# Reshaping a minibinder for a Bet v I/Major latex protein domain

The surface this binder covers is a broad, largely hydrophobic stretch of helices, strands and loops, dotted with polar and charged side chains. It belongs to the target, a Bet v I/Major latex protein domain-containing protein from rosids, and the sequence used may be a single domain of it. The binder is a 63-residue minibinder made of two helices joined by a loop.

Target sequence: MCVTIFTQEFNTSVSPTKLFNALILDSHNLVPKLVPQSIKSIEFIQGDGGLGSIKQTNFPEGSYFKYLKHKIDDLDADNLMCKFTLIEGGVLGDKLESISYEVKMEASGSGSGSVCKMTSHYHTKGEFVIKEGGINDGKDKALGLYKLVEEYLLANPNVYA

Starting binder: DPPFDKIIAAANRLQMLLFFLVAARRQVSSKGKGGKNSVREKIQEAFQEAFEEAQEELEEAAQ

Predicted structure:
Amino acid sequence: MCVTIFTQEFNTSVSPTKLFNALILDSHNLVPKLVPQSIKSIEFIQGDGGLGSIKQTNFPEGSYFKYLKHKIDDLDADNLMCKFTLIEGGVLGDKLESISYEVKMEASGSGSGSVCKMTSHYHTKGEFVIKEGGINDGKDKALGLYKLVEEYLLANPNVYA
Amino acid sequence: DPPFDKIIAAANRLQMLLFFLVAARRQVSSKGKGGKNSVREKIQEAFQEAFEEAQEELEEAAQ
């Protein structure tokens, strides 16, 4: 069994505590409301969101993946850190045993924003090795969308006021 | 193996889109007037389109 590790960071103007609450503690309520055509529901099938809970993401009928199950391995609100593992569904199968994630949020050095760091550990079966090129391209595309949203918000400051 | 690598890349993209969606949504959640719903709708629509694109990539990779 091999482990391939990917790390990425992004900056946001959302405070570290607000980001952690929204992303880690409340996303199961928020995400299906924001993108119902892409995510049908997210529910806890074991536990209530604390350590050891299992969260199931369900995709709409016809989607390539039917569901994902993530286990909460560690939750440290004081340090704004969460560890969780994809244990069933999605890409898992005869080549990939699990994907473990660590997310940590810190205050930005420039004021009221945050730096968010996510580290992924891909645990492969047998001698399979994951190629980084495609994964990096997907990261760049997803970050590109976020940056376009930031540019829009900066160009339209009166939308908040 | 190309199909597996592409499926992994698309799955990672979906995970990152979920992460960024929440971050982007919180940036517009401050008190606002009038135009706040339009900005939220544009952000929401852009992410839904990106999710659909990632799903298409998964379907193509699996063929």
């Amino acid at each position: 069994m091999c482990v391939t590790i990917f790390t990425q960071e992004f900056n946001t103007s959302v405070s570290p505590t607000k980001l952690f609450n929204a992303l880690i503690l409340d996303s199961h309520n928020l995400v299906p409301k924001l993108v119902p055509q892409s995510i049908k529901s997210i529910e806890f099938i074991q536990g209530d969101g604390g350590l050891g809970s299992i969260k199931q993401t369900n995709f709409p009928e016809g989607s390539y993946f039917k569901y994902l199950k993530h286990k909460i391995d560690d939750l440290d609100a004081d340090n704004l850190m969460c560890k969780f593992t994809l244990i069933e569904g999605g890409v898992l199968g005869d080549k990939l045993e699990s994907i473990s994630y660590e997310v940590k949020m810190e205050a930005s050095g420039s004021g009221s924003g945050s730096v968010c760091k996510m580290t992924s550990h891909y645990h492969t079966k047998g001698e399979f090795v994951i190629k980084e090129g495609g994964i990096n391209d997907g990261k760049d595309k997803a970050l590109g969308l976020y940056k376009l949203v930031e540019e829009y918000l900066l160009a339209n400051p009166n939308v908040y006021a | 193996d190309p199909p597996f690598d592409k499926i992994i890349a698309a799955a990672n993209r979906l995970q990152m889109l979920l992460f960024f969606l929440v971050a982007a949504r919180r940036q517009v959640s401050s008190k606002g007037k009038g135009g706040k719903n339009s900005v939220r709708e544009k952000i929401q629509e852009a992410f839904q389109e990106a999710f659909e694109e990632a799903q298409e990539e998964l379907e193509e990779a699996a063929q």

All structures and changes in binding described here come from computation, with nothing measured. Each variant is built from the incumbent, the best design so far, and compared with it. Substitutions are always in the binder.

## 1. K33Y

What does K33Y do in the loop between the helices? Predicted affinity is essentially unchanged, and the starting design remains the incumbent. The lysine has no stable partner, whereas the tyrosine lies against target L153, N156, P157 and Y160 and hydrogen-bonds to the backbone of L153 and N156. These added contacts bring no evident benefit.

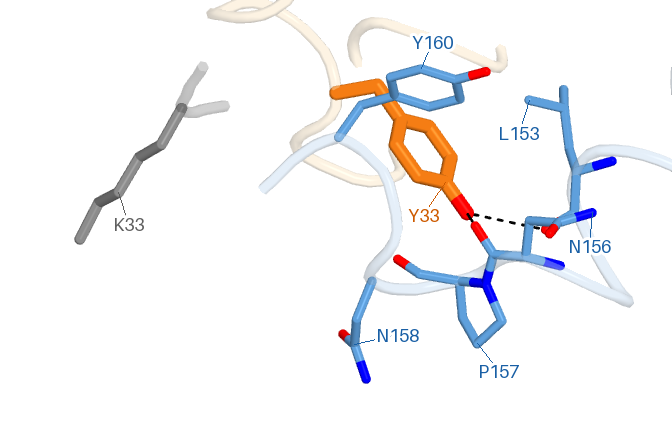
K33Y near target L153, N156, P157 and Y160, with the old binder laid onto the new pose, the old side chain gray, the new one orange and target residues blue. The close-ups each come from a single predicted structure, whose polar contacts are dashed; the text follows the consensus of the predictions, so the two can differ.

## 2. V39S

How does V39S, in the second helix, compare? It scores below the incumbent and is dropped. Valine rests against target Y152, while the serine variant cannot be placed reliably on the target. A small polar side chain is probably a poor replacement for nonpolar surface beside that ring.

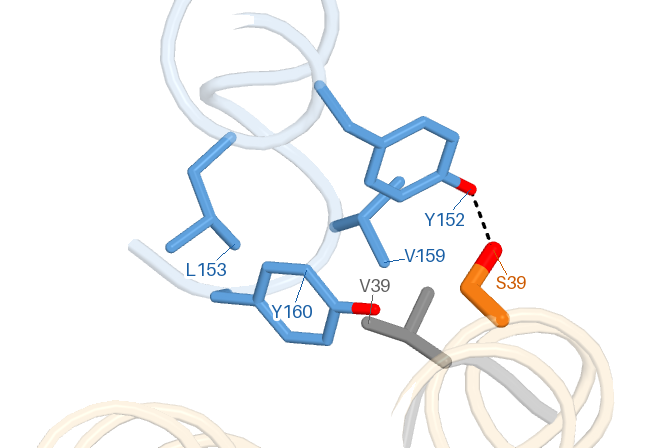
V39S with target Y152, L153, V159 and Y160.

## 3. K42F

What follows from K42F, a turn further along that helix? Predicted affinity rises, and this variant becomes the incumbent. Lysine touches target Y152 and hydrogen-bonds to it. Phenylalanine gives up the bond but keeps the contact and adds target V149, suggesting that this patch rewards hydrophobic coverage more than a polar link.

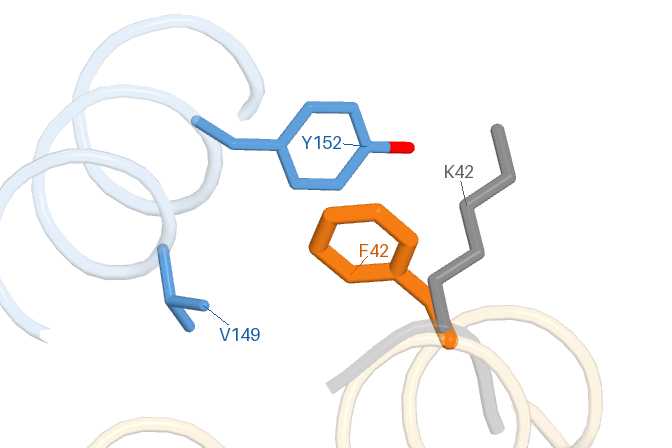
K42F beside target V149 and Y152.

## 4. Q48N

What happens when Q48N shortens an amide side chain in the second helix? Predicted affinity is far higher, so Q48N joins K42F in the incumbent. Glutamine leans on target V35, whereas asparagine meets target Q37 and hydrogen-bonds to S38. The shorter reach seems to suit the serine hydroxyl, although contacts along the binder's first helix also shift and may contribute.

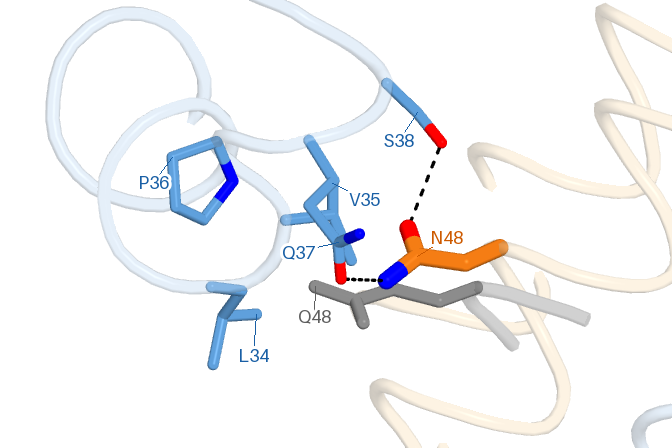
Q48N alongside target V35, Q37 and S38.

## 5. Q44K

How does the second helix respond to Q44K? Predicted affinity falls steeply, and glutamine stays. Its amide hydrogen-bonds to the backbone of target L34, while lysine merely rests against that residue. Exchanging the bond for a charge with no evident partner is the likely cost.

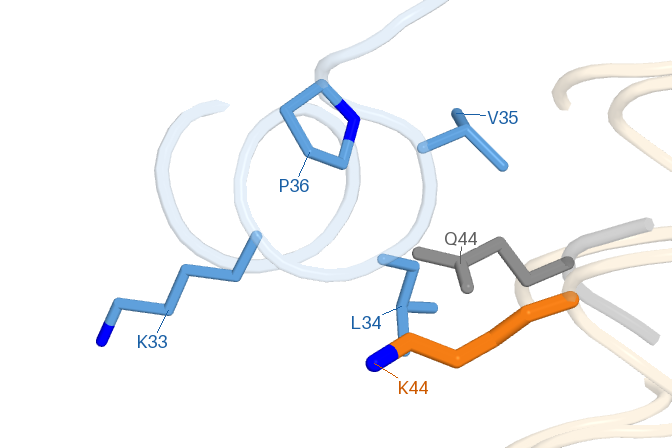
Q44K next to target K33, L34, V35 and P36.

## 6. F19M

Where does F19M, in the first helix, stand? It scores far below the incumbent and is set aside. Phenylalanine sits among target F10, L23, V103, C116 and M118, and methionine reaches all of these except C116. Both are hydrophobic, but a thin, flexible chain presumably fills this pocket less well than a broad, rigid ring.

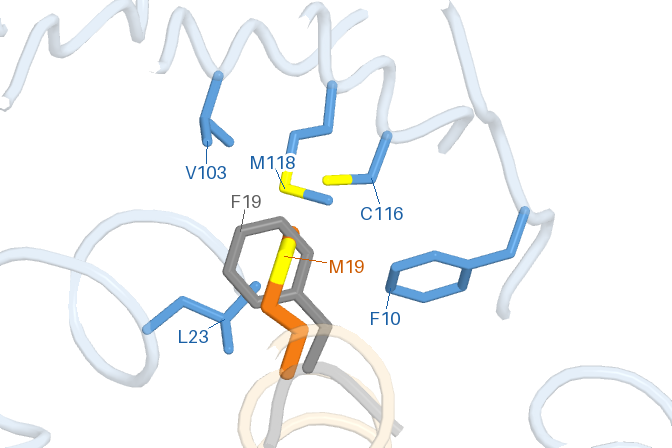
F19M among target F10, L23, V103, C116 and M118.

## 7. Q15M

What is the effect of Q15M, one turn earlier? Predicted affinity stays about level, and the incumbent holds. Glutamine lies against target Y101 and M118; methionine keeps both and also reaches target F84. The site appears to accept either a polar or a nonpolar side chain of this size.

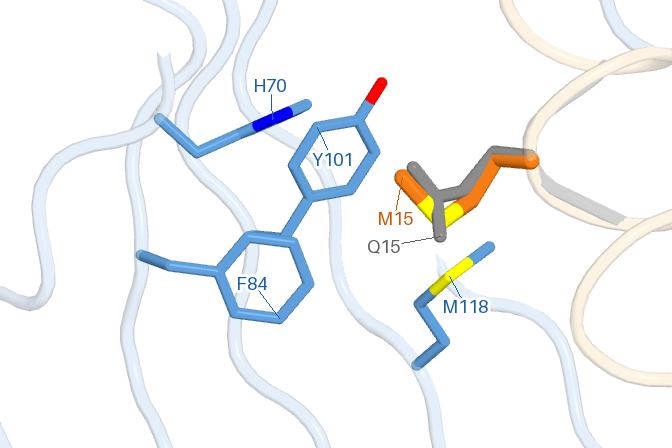
Q15M with target H70, F84, Y101 and M118.

## 8. R26K/A46T/F47N

How does R26K/A46T/F47N, which spans both helices, fare? Its predicted affinity is much lower, and none of the three is kept. Arginine at 26 touches target V14, A22 and L30, while lysine retains only A22. Threonine at 46 firms up alanine's faint contact with target L145. Phenylalanine at 47 covers target V35, S38, I39 and L145, but asparagine only grazes V35. Lost nonpolar contact at 26 and 47 is a plausible cause, though no substitution is tested alone.

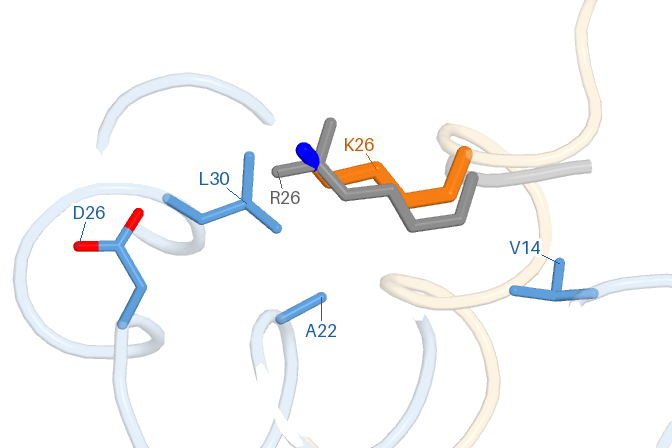
R26K with target V14, A22, D26 and L30.

## 9. R13M/L14I/L17I

What comes of R13M/L14I/L17I in the first helix? The variant scores far below the incumbent and is discarded. Beforehand, binder R13 meets target G138 and K141, binder L14 meets target F65, and binder L17 meets target A142 and L145. Afterwards, the modelled complex is too uncertain to read contacts from, so the loss cannot be traced to any one position.

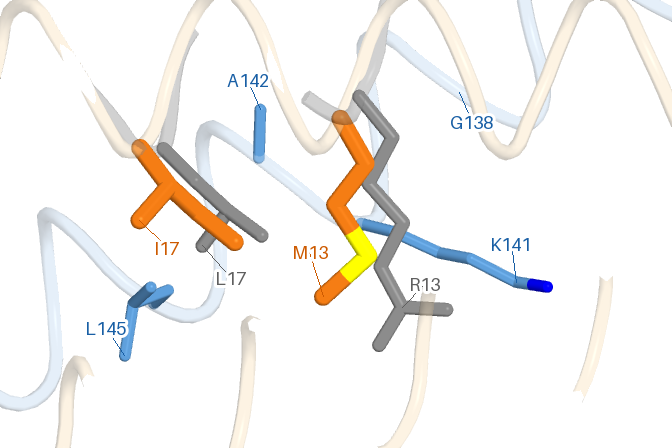
R13M and L17I near target G138, K141, A142 and L145.

## 10. Q55E

What does Q55E change, late in the second helix? Predicted affinity falls a long way, so glutamine is retained. It lies against target Y64 and F65 and hydrogen-bonds to the backbone of each. Glutamate keeps the Y64 bond and touches target S63, but lets go of F65. A carboxylate cannot donate a hydrogen bond as an amide can, which may explain the poorer match to this loop.

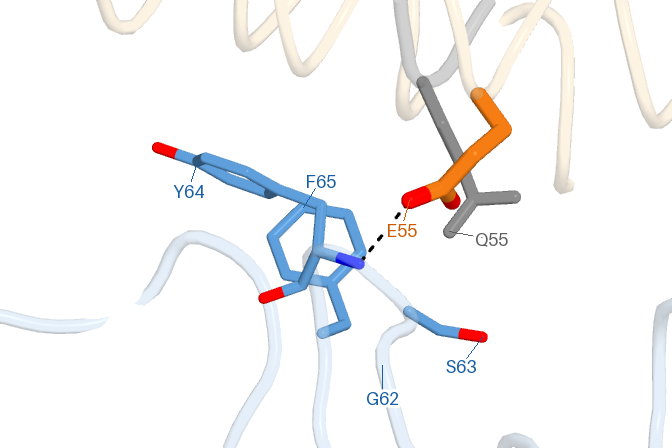
Q55E beside target G62, S63, Y64 and F65.

## 11. F51E

And F51E, in the middle of the same helix? Predicted affinity is far lower, leaving the incumbent in place. The phenylalanine ring contacts target S38 and F59, and with glutamate no dependable binding arrangement emerges. Putting a charge where an aromatic ring meets another is probably costly.

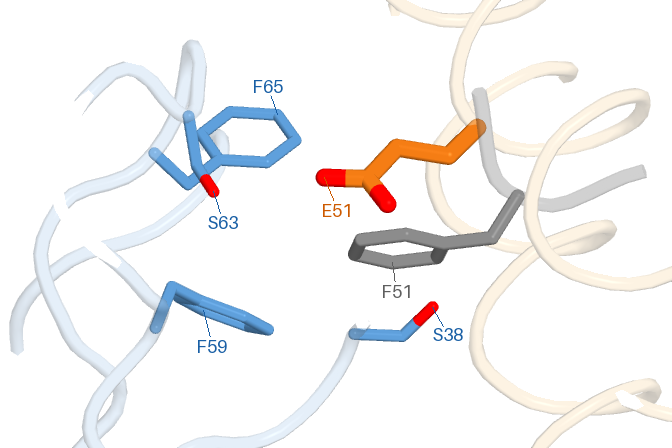
F51E with target S38, F59, S63 and F65.

## 12. R13Y

How does R13Y perform in the first helix? It scores far below the incumbent and is not adopted. Arginine lies against target G138 and K141, close to the lysine's like charge. Tyrosine removes that charge, yet the binder's placement becomes uncertain, as it does in the variant containing R13M. The contacts do not explain why, but an apparent repulsion is evidently not enough reason to replace a residue.

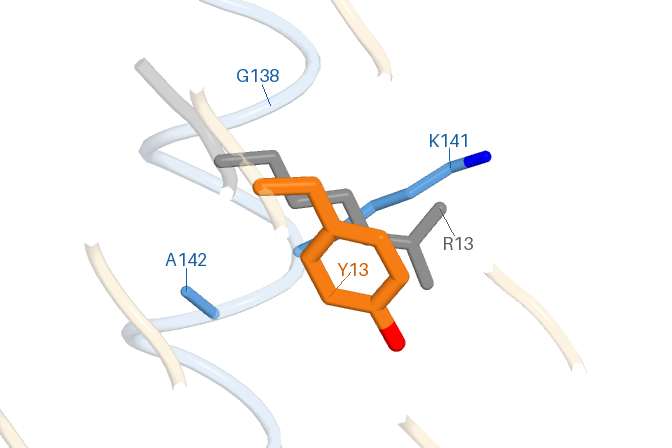
R13Y near target G138, K141 and A142.

## 13. L21Q

What results from L21Q, further along that helix? Predicted affinity falls sharply, and leucine stays. It nestles against target L34 and V35, whereas the glutamine variant yields no trustworthy pose. Those aliphatic side chains offer an amide no hydrogen bonds, so polarity is the likely problem.

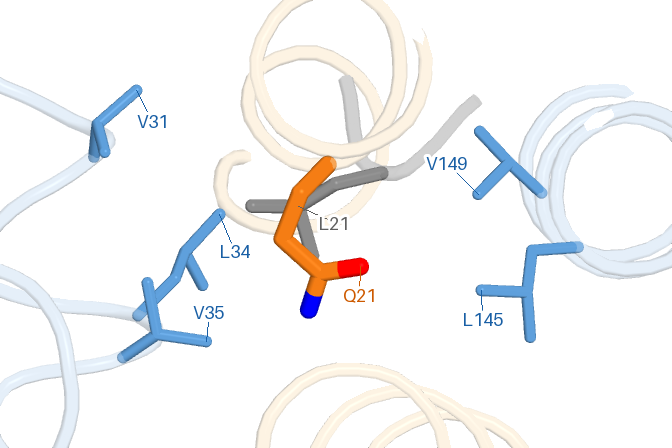
L21Q among target V31, L34, V35, L145 and V149.

## 14. L14E/V22F/Q27N

How does the first helix take L14E/V22F/Q27N? Predicted affinity is much lower, and the incumbent is unchanged. Binder L14 touches target F65, and binder V22 fits against target A22, L23 and L30. Binder Q27 touches target L153 and hydrogen-bonds to target S13 and Y146. The variant cannot be positioned with confidence. A charge beside an aromatic ring or crowding at 22 could be responsible, but the effects cannot be separated.

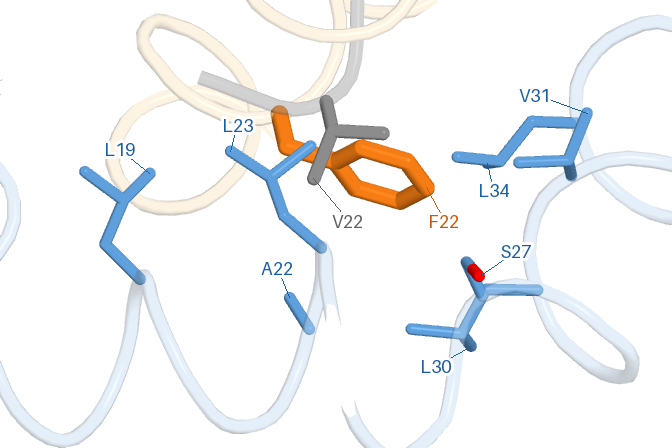
V22F surrounded by target L19, A22, L23, S27 and L30.

## 15. A11H/F20L/Q27M

What about A11H/F20L/Q27M, also in the first helix? It scores above the incumbent and replaces it, carrying all three substitutions forward. Alanine at 11 touches only target V91, while histidine adds target F65 and L86 and a hydrogen bond to the V91 backbone. Leucine at 20 keeps phenylalanine's neighbors, target F10, A142, L143 and Y146.

Methionine at 27 gives up glutamine's hydrogen bonds, keeps target L153 and gains target V14, E150 and L154. Fuller packing at 11 and 27 may account for the rise, but the credit belongs to the set.

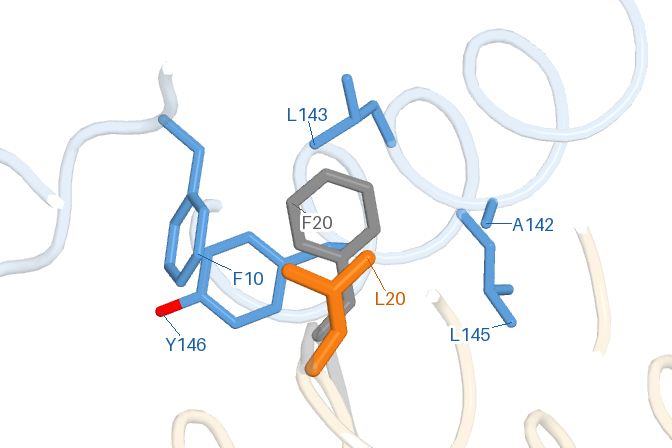
F20L with target F10, A142, L143, L145 and Y146.

## 16. L17V

What does L17V do midway along the first helix? Predicted affinity falls heavily, so leucine is kept. Both side chains touch target A142, and the local contacts therefore leave the result unexplained. Further away, binder P2 loses target Y64 and binder F4 loses target V91 and F128, while other contacts form. Valine is branched close to the backbone and favors helices less than leucine does. That may matter, and it also applies to the isoleucine in R13M/L14I/L17I.

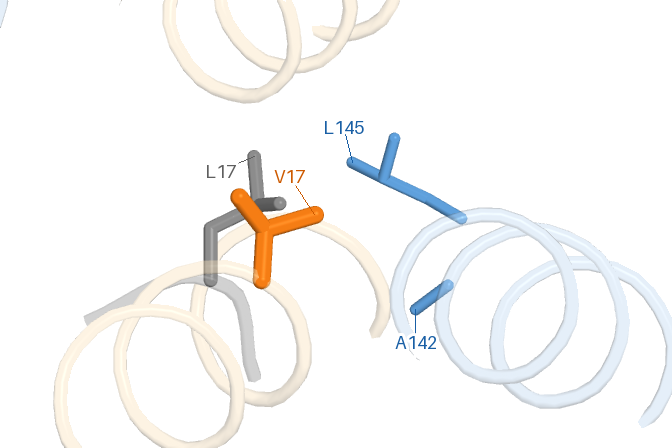
L17V beside target A142 and L145.

## 17. D5N

How does D5N, near the start of the first helix, turn out? Predicted affinity is lower, and aspartate stays. Aspartate only brushes target G133 and G134, whereas asparagine contacts target I130 and K131 and hydrogen-bonds to the backbone of V129 and K131. Meanwhile binder P2, F4 and I8 lose target Y64, V91 and G134, respectively. Those losses may outweigh the new bonds, though the contacts alone do not settle it.

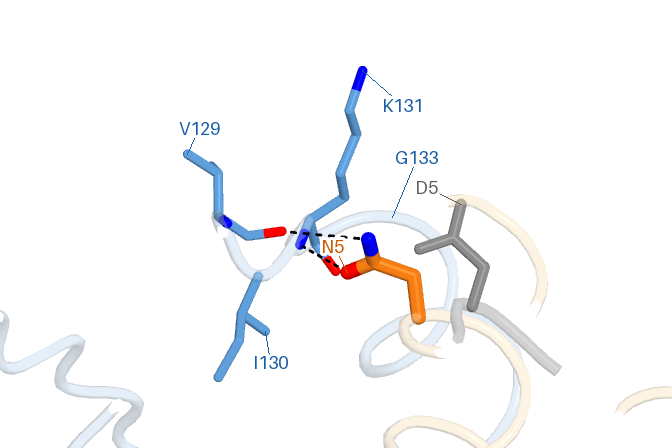
D5N near target V129, I130, K131 and G133.

## The resulting design

The overall best design carries A11H/F20L/Q27M/K42F/Q48N. Its predicted affinity is far higher than that of the starting binder, and its interface is modelled with confidence.

Final sequence: DPPFDKIIAAHNRLQMLLFLLVAARRMVSSKGKGGKNSVREFIQEAFNEAFEEAQEELEEAAQ

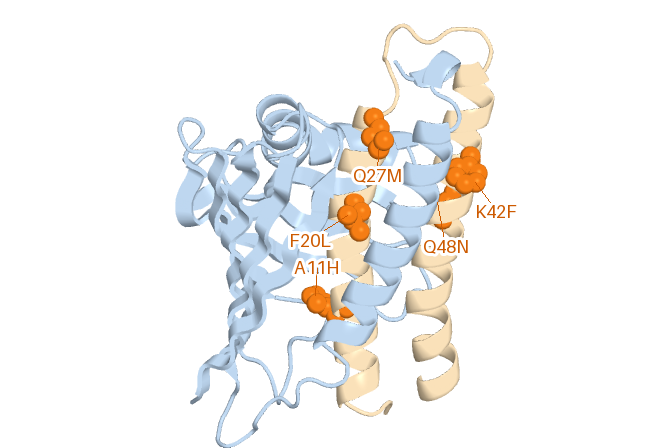
The whole final complex, with the target pale blue, the binder pale orange and the side chains that differ from the start as orange spheres.

## What does this target want from a binder?

The predictions favor a first helix with well-fitted hydrophobic side chains. Binder position 19 prefers an aromatic ring to methionine in the pocket around target V103 and C116. Position 21 prefers leucine to glutamine against target L34 and V35, and position 17 prefers leucine to valine beside target A142. Binder H11, L20 and M27 are favored as a group, and position 15 accepts glutamine or methionine. Arginine is best left at 13, despite nearby target K141.

On the second helix, the predictions favor nonpolar side chains at 39, 42 and 51: valine and phenylalanine near target Y152 and L153, and another phenylalanine near target S38. Among them belong neutral amides that can hydrogen-bond, with binder Q44 reaching the backbone of target L34, binder N48 reaching target S38, and binder Q55 reaching the backbone of target Y64 and F65.

The predictions argue against lysine at 44, glutamate at 51 or 55, asparagine at 5, and polar replacements at 21 or 39. They also caution against judging a substitution by the contacts it adds, since new contacts at binder positions 5, 15 and 33 bring no rise in predicted affinity.